Interviewer: The starting design is a nanobody against a Tir chaperone (CesT) family protein from Janthinobacterium.

Target: MTVLVHTHPLVRQLENDLLPLFRAALPQLAASAPQVLASVFAFSSGTASAFQDYHFGISCLLGEMPDDQPEEVALLVSITGLDASALLSAKVVWGQPSGRVETQAELPAADLPALHAALPGLLAALRTAAQRGQPGV

Nanobody: QVQLVESGGGLVQAGGSLRLSCGASGTTFGINIMGWYRQASGKQRELVASIGYFMVKIYADSVKGRFTISRDNAKNTVYLQMNSLKPEDTAVYYCKARQKIGDTSTNYWGQGTQVTVSS

Predicted structure:
């Protein structure tokens, strides 16, 4: 049994650094509006023999009732190309990784200090988007 | 168009377990929310559990602690693990998926799978 993505040193470092921060932010996000549910997430894509991508972050589900049309918005940290030159990105995005972007950090390289510096702004943007309940204009 | 196919329903004794699966096929781009609803005979359809693309999960109070929803984004498949089943869980279970492309949202439903819990 092999789960290679989450044992990668960069993935482990980012999880160790960021997941506690995301977990600490959950109560404030959940309180931002009556129908907001927040959670920390992680998942991977790709294969071990190709480009392996890892996605993690914190997300909000907005609205939940029978026949409701809930929206989902996330602070998404992505590591692409784990078996090569890993690329790092961080953004607030709606619906799915390729969805509408609220804001994105400028990370011209896989610069961990720059990511850490951008996170408070990204968390604030996530909170604002969740309070608004729909994508920005 | 999106097609949802449920599997895993059946007859089980109270206290038993079942696992439901629902696979989405067709034009699956834009599927973001998936979930399970159920309808008992003579009653309105109710939410059981829902899961977002980024894994936020919602459960009906009646199933919290007993049911677990999960999904595989690569396979466009959602699962419902049902433990400690009770006769009142007897219902037809429907898979739901929401597709959002641009500003257009469309809900898709599966055909349903019967779950019967006997005492």
């Amino acid at each position: 049994m092999t789960v290679l993505v989450h044992t990668h040193p960069l993935v482990r470092q980012l999880e160790n650094d960021l997941l506690p921060l995301f977990r600490a932010a959950l109560p404030q996000l959940a309180a931002s509006a009556p129908q907001v549910l927040a959670s920390v997430f992680a998942f991977s894509s790709g294969t071990a023999s190709a480009f392996q991508d890892y996605h993690f972050g914190i997300s909000c589900l907005l609205g939940e009732m029978p026949d409701d049309q809930p929206e989902e918005v996330a602070l998404l940290v992505s590591i692409t190309g784990l078996d090569a030159s890993a690329l790092l990105s961080a953004k607030v995005v709606w619906g799915q990784p390729s969805g509408r972007v609220e804001t994105q950090a400028e990370l011209p390289a896989a610069d961990l200090p720059a990511l850490h510096a951008a996170l408070p702004g990204l968390l604030a943007a996530l909170r604002t988007a969740a309070q608004r309940g729909q994508p920005g204009v | 168009q999106v097609q949802l196919v449920e599997s895993g329903g059946g007859l089980v004794q109270a206290g038993g377990s079942l696992r439901l699966s629902c696979g989405a096929s067709g034009t699956t781009f834009g599927i973001n929310i998936m979930g399970w609803y159920r309808q008992a005979s003579g009653k309105q359809r109710e939410l059981v559990a829902s899961i977002g693309y980024f894994m936020v999960k919602i459960y009906a109070d009646s199933v919290k602690g007993r049911f677990t929803i999960s999904r595989d984004n690569a396979k466009n498949t959602v699962y419902l693990q049902m433990n400690s089943l009770k006769p009142e869980d007897t219902a037809v279970y429907y898979c739901k998926a929401r597709q959002k492309i641009g500003d257009t949202s469309t809900n898709y439903w599966g055909q349903g799978t019967q779950v019967t819990v006997s005492s």

With residues numbered sequentially along each chain, how does it sit?

Designer: All structures and outcomes here are computed, not measured. The binder's CDR2 lies against the target's strands, with F54 among target F41, F43, A74 and L76 and its backbone hydrogen-bonded to target S59 and E72. CDR1 meets target loops, while R98 and K100 in CDR3 form salt bridges with target E71.

Interviewer: What does the first step, I31S+F54M, do?

Designer: It ranks far lower, with no reliable pose. Binder I31 in CDR1 only grazed the target, whereas F54 was deeply engaged. Flexible methionine may replace that flat ring poorly, though the edits aren't separated.

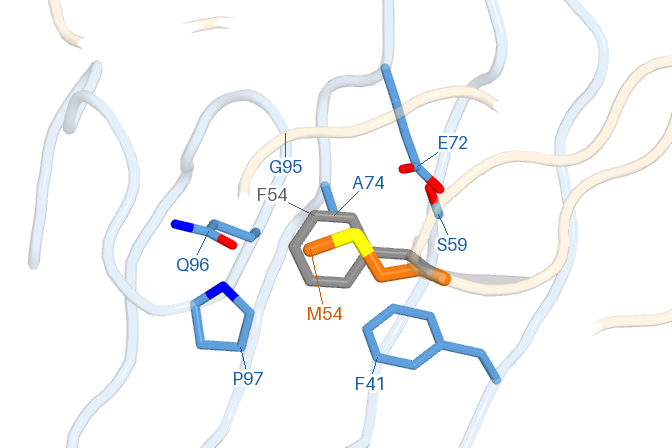
F54M near target F41, E72 and P97, with the old side chain gray, the new one orange and target residues blue. Each close-up shows one of several predicted models, with close polar atoms joined by dashes; the text goes by what most predictions agree on, which may be fewer bonds.

Interviewer: And D103G, in CDR3?

Designer: Predicted binding is improved, making this the running best. Neither residue holds a target contact, but binder G30 and N32 gain hydrogen bonds to target Q96. Glycine may relax the loop, or shedding a negative charge may suit this acidic surface.

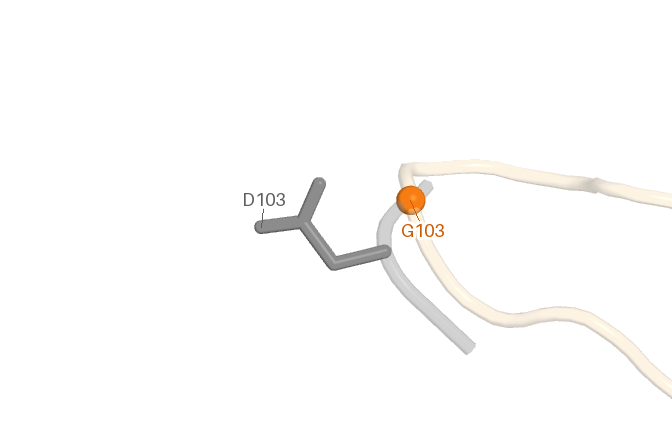
D103G, with no target residue close enough to draw.

Interviewer: What about Y53L+F54Y, both in CDR2?

Designer: The predicted effect is strongly negative, and the pose becomes uncertain. Binder Y53 lay against target F43, Q96 and P97. Leucine removes that ring, while tyrosine at 54 brings a hydroxyl to a largely oily site. Either could be responsible.

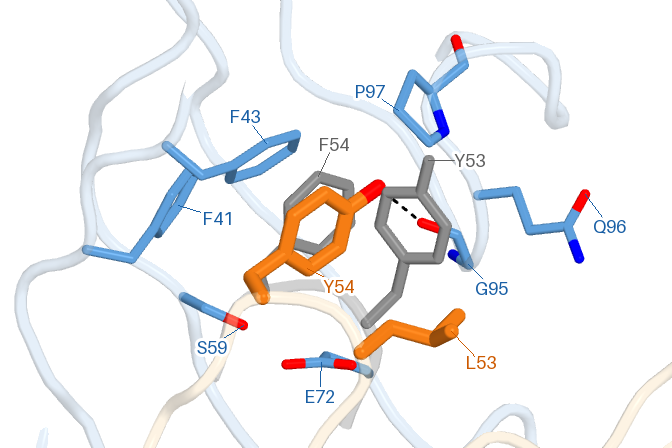
Y53L+F54Y near target F41, F43, Q96 and P97.

Interviewer: How does G30L+F54H+R98S+K100R fare?

Designer: It ranks much lower, without a dependable pose. Binder position 54 turns more polar, and serine lacks R98's reach toward target Q69 and P70. Binder G30's bond to target Q96 and K100's salt bridge are also at stake, so blame can't be assigned.

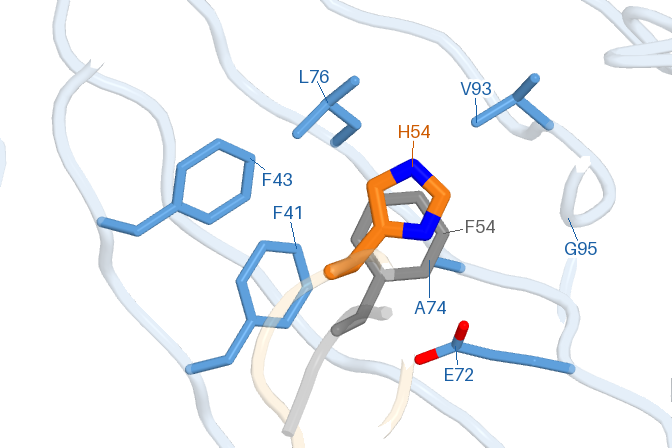
F54H near target F41, F43, A74 and L76.

Interviewer: Next is N32D+I58V.

Designer: Predicted binding is essentially unchanged, so the running best stays. In CDR1, aspartate keeps asparagine's hydrogen bond to target Q96. In CDR2, the shorter valine still reaches target L37 but loses L61, apparently a tolerable trade.

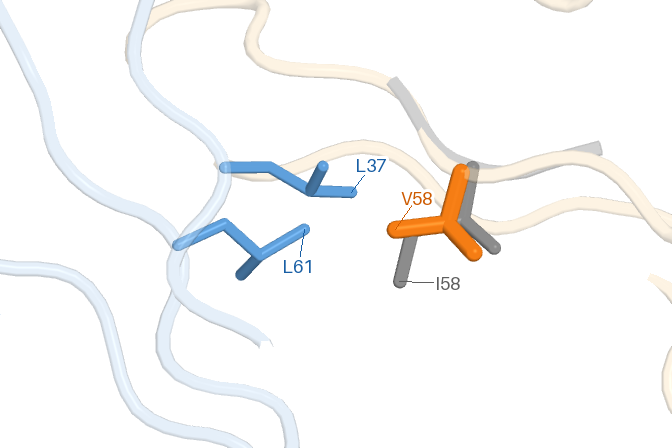
I58V beside target L37 and L61.

Interviewer: What happens with G52S+K57T+I58V+S105H?

Designer: It ranks higher, and all four edits carry forward. In CDR2, serine supplies a hydroxyl that glycine lacked and hydrogen-bonds to target E72, V58 shifts to target M65, and T57 makes no lasting contact. H105 in CDR3 skims target E71, and binder N32 bonds to the backbone of target G95. The serine is a plausible contributor, but this step doesn't isolate it.

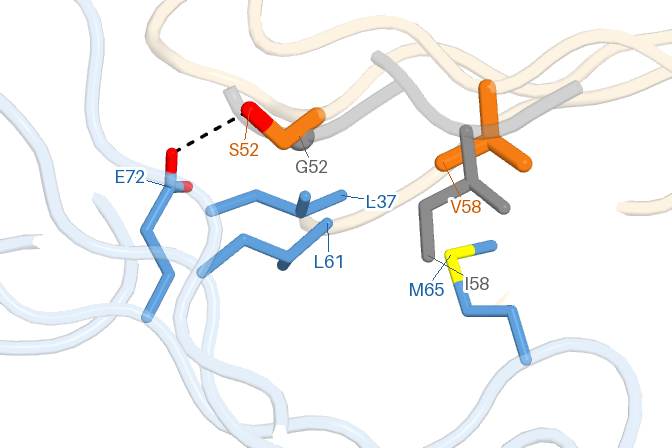
G52S and I58V with target L37, L61, M65 and E72.

Interviewer: Then I33P+S52N+V58P+K96R?

Designer: That is predicted to diminish binding sharply, and no trustworthy pose emerges. Prolines may distort the binder's backbone where I33 met target P70 and V58 met target M65. The other edits alter binder residues bonded to target E72 and D68, leaving several suspects.

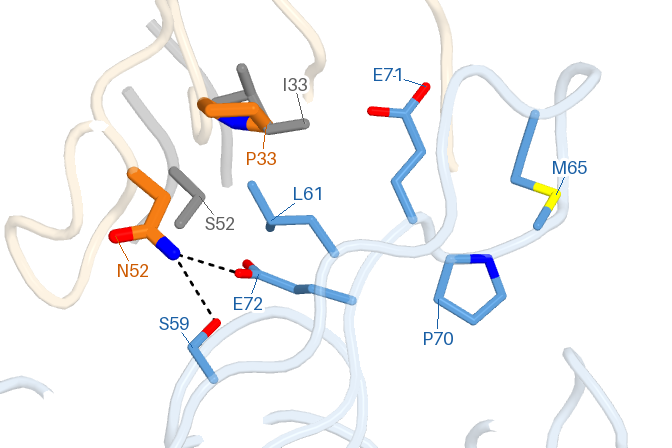
I33P and S52N near target M65, P70 and E72.

Interviewer: What comes of F29S+G30N+S52G+H105S?

Designer: Predicted binding is reduced. In CDR1, N30 still bonds to target Q96 and S29 sits clear, while binder position 105 stays marginal. The serine's bond to target E72 disappears, as does binder N32's bond to target G95, and those losses may explain the drop.

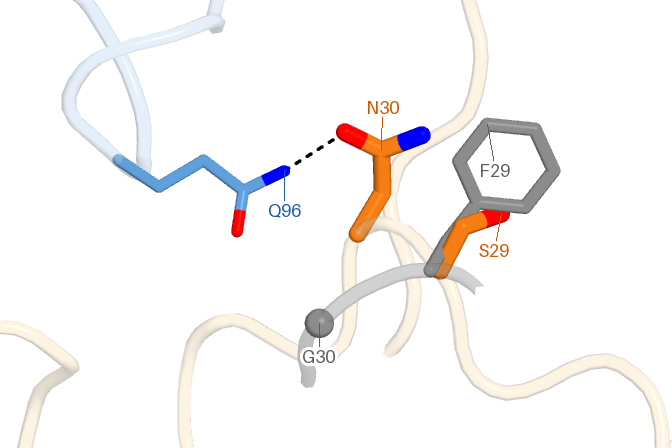
F29S and G30N near target Q96, with the old binder laid onto the new pose.

Interviewer: How about N32Y+F54Y?

Designer: The pair is predicted to be very harmful. Binder Y54 stays in the pocket and bonds to the backbone of target G95, but loses target L76 and P97. Bulky Y32 gives up asparagine's hydrogen bond for glancing contacts. The new polar contact evidently doesn't compensate.

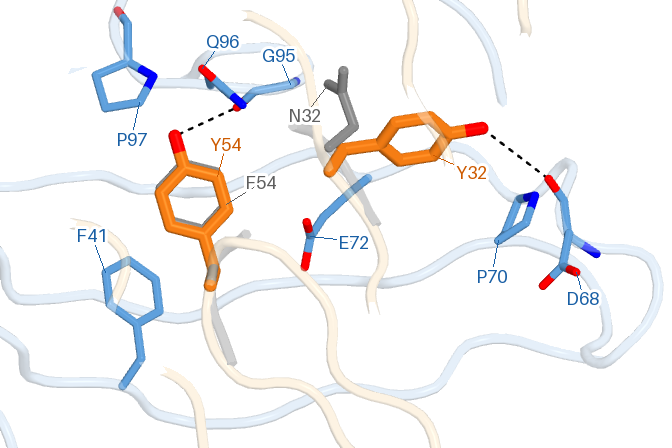
N32Y+F54Y near target F41, P70, G95 and Q96.

Interviewer: And S52G alone?

Designer: It ranks far lower. The hydrogen bond to target E72 goes, along with binder K96's salt bridge to target D68. This isolates the serine's value, probably as a small donor to that glutamate. The contacts don't explain why the same edit cost less in company.

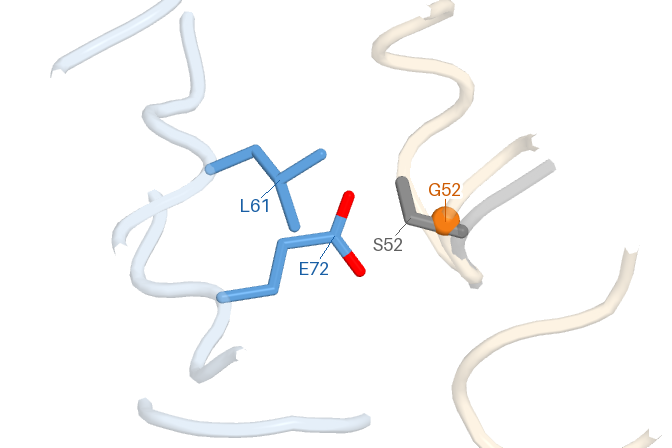
S52G beside target L61 and E72.

Interviewer: What does F54I+K96H do?

Designer: Predicted binding is greatly reduced, with no credible pose. Isoleucine is hydrophobic, but its branched shape may not fill the ring's space. Histidine in CDR3 is also a poor stand-in for lysine's charge opposite target D68, so the cause is ambiguous.

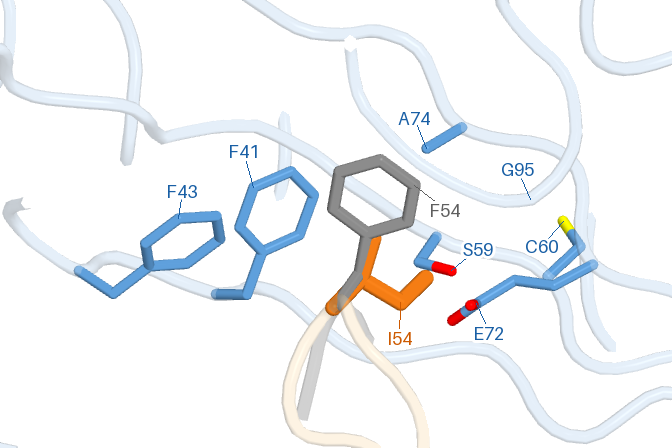
F54I near target F41, F43 and A74, with the variant laid onto the earlier design's pose.

Interviewer: Now F29E+M55F.

Designer: This is predicted to boost binding and becomes the running best. In CDR2, F55 rests on target F43, where methionine touched both F41 and F43. E29 only brushes target Q96 and S98. Contact between the rings may help, but neither edit is isolated. Binder K96's salt bridge disappears, so it seems dispensable.

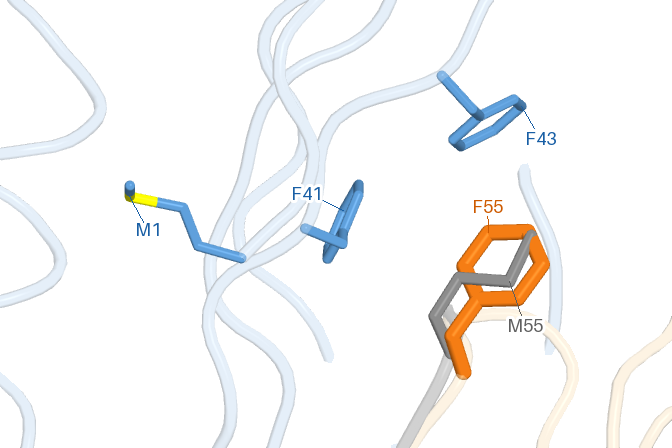
M55F beside target M1, F41 and F43.

Interviewer: What about S50I+S52N+F55I+V58I, all in CDR2?

Designer: The predicted effect is heavily negative. Binder I50 and I58 add hydrophobic contacts, and N52 bonds to target S59 and E72. However, I55 loses target F43, and the backbones of binder Y53 and F54 lose their bonds to target E72. Larger side chains may be pushing the loop out of position.

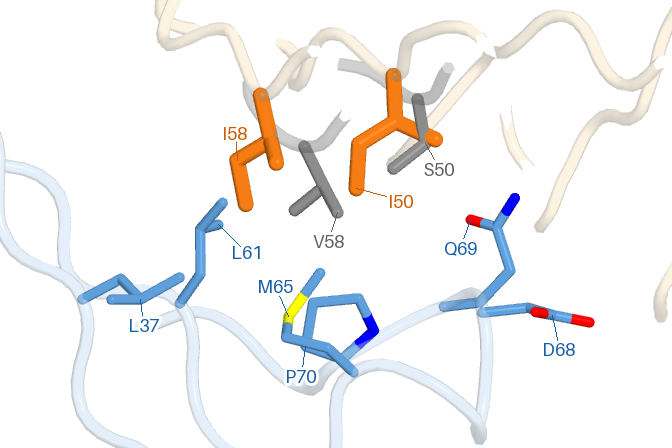
S50I and V58I near target L37, L61, M65 and P70.

Interviewer: And Y53R+K96S?

Designer: It ranks well below the running best. Binder R53 bonds to the backbone of target G95 and Q96 but gives up the ring's contact with P97, and binder F54 loses target F43. Binder K96 was hardly engaged by now, so I suspect the missing tyrosine.

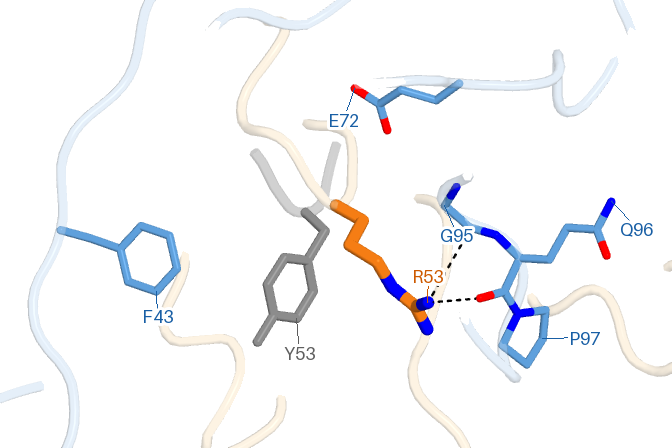
Y53R near target F43, G95, Q96 and P97.

Interviewer: What does V58I do by itself?

Designer: It is predicted to be harmless, without a gain, so valine stays. Isoleucine reaches target L37 and L61 as well as M65, while binder R98 loses its bond to the backbone of target P70. Either branched residue appears to suit this oily patch.

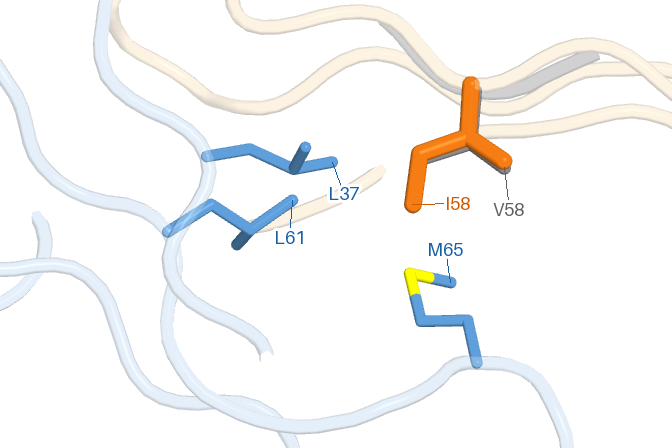
V58I with target L37, L61 and M65.

Interviewer: How does S50A+R98P turn out?

Designer: Predicted binding is severely reduced. Binder position 50 remains at the fringe of target M65, but P98 loses arginine's hold on target P70 and scarcely reaches Q69. Hydrogen bonds from the binder to target E71, E72 and Q96 also go. Proline may reshape CDR3, although alanine could contribute.

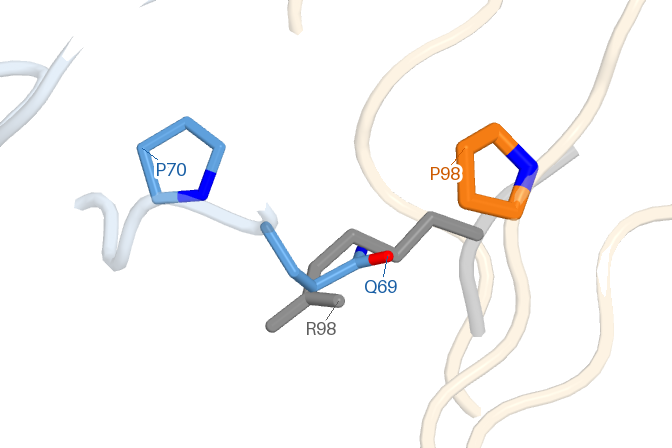
R98P beside target Q69 and P70.

Interviewer: And G30Y+V58L?

Designer: It ranks lower. Binder Y30 leans on target Q96 in place of glycine's backbone bond, and L58 adds target L37. Binder N32 and H105 lose their bonds to target G95 and E71. The added bulk seems not to repay those losses.

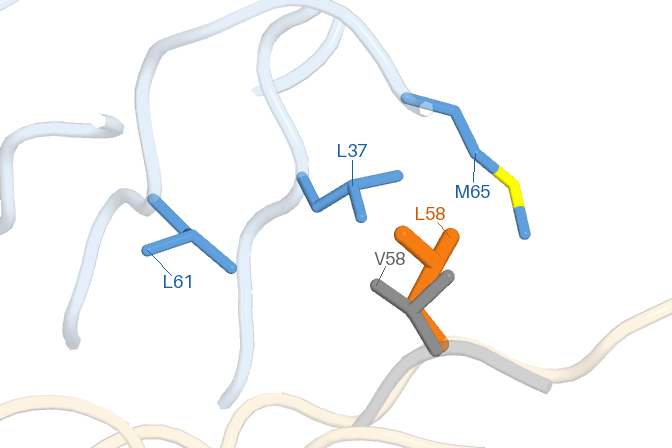
V58L with target L37, L61 and M65.

Interviewer: Which design is best overall?

Designer: The one carrying F29E+G52S+M55F+K57T+I58V+D103G+S105H. It ranks far higher than the start, with a confidently predicted interface.

Its sequence is: QVQLVESGGGLVQAGGSLRLSCGASGTTEGINIMGWYRQASGKQRELVASISYFFVTVYADSVKGRFTISRDNAKNTVYLQMNSLKPEDTAVYYCKARQKIGGTHTNYWGQGTQVTVSS

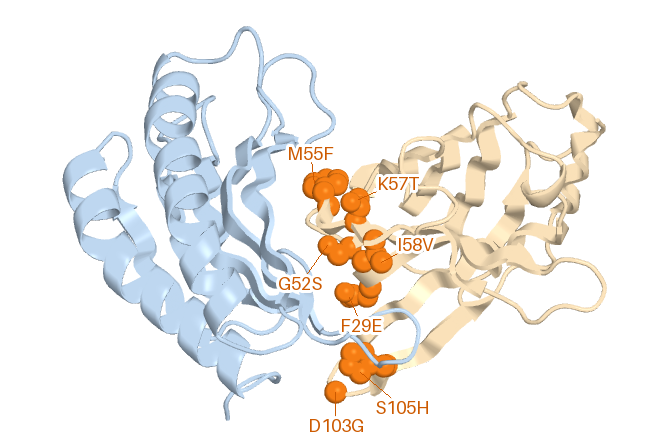
The final complex, target pale blue and binder pale orange, with side chains that differ from the start as orange spheres.

Interviewer: So what does this target want from a binder?

Designer: The predictions favor an aromatic CDR2: Y53 against target Q96 and P97, F54 among target F41, F43 and A74, and F55 on target F43. Every variant replacing F54 ranks far lower, though each carries other edits. The clearest single requirement is serine at binder 52, bonding to target E72 alongside the backbone of Y53 and F54.

Around that core, they favor valine or isoleucine at binder 58 by target M65, compact residues at 30 and 32 that bond to the target's G95–Q96 loop, R98 along target Q69 and P70, K100 opposite target E71, and glycine over aspartate at 103. They argue against prolines at the interface, and against extra bulk that costs the hydrogen bonds to target E72 and G95.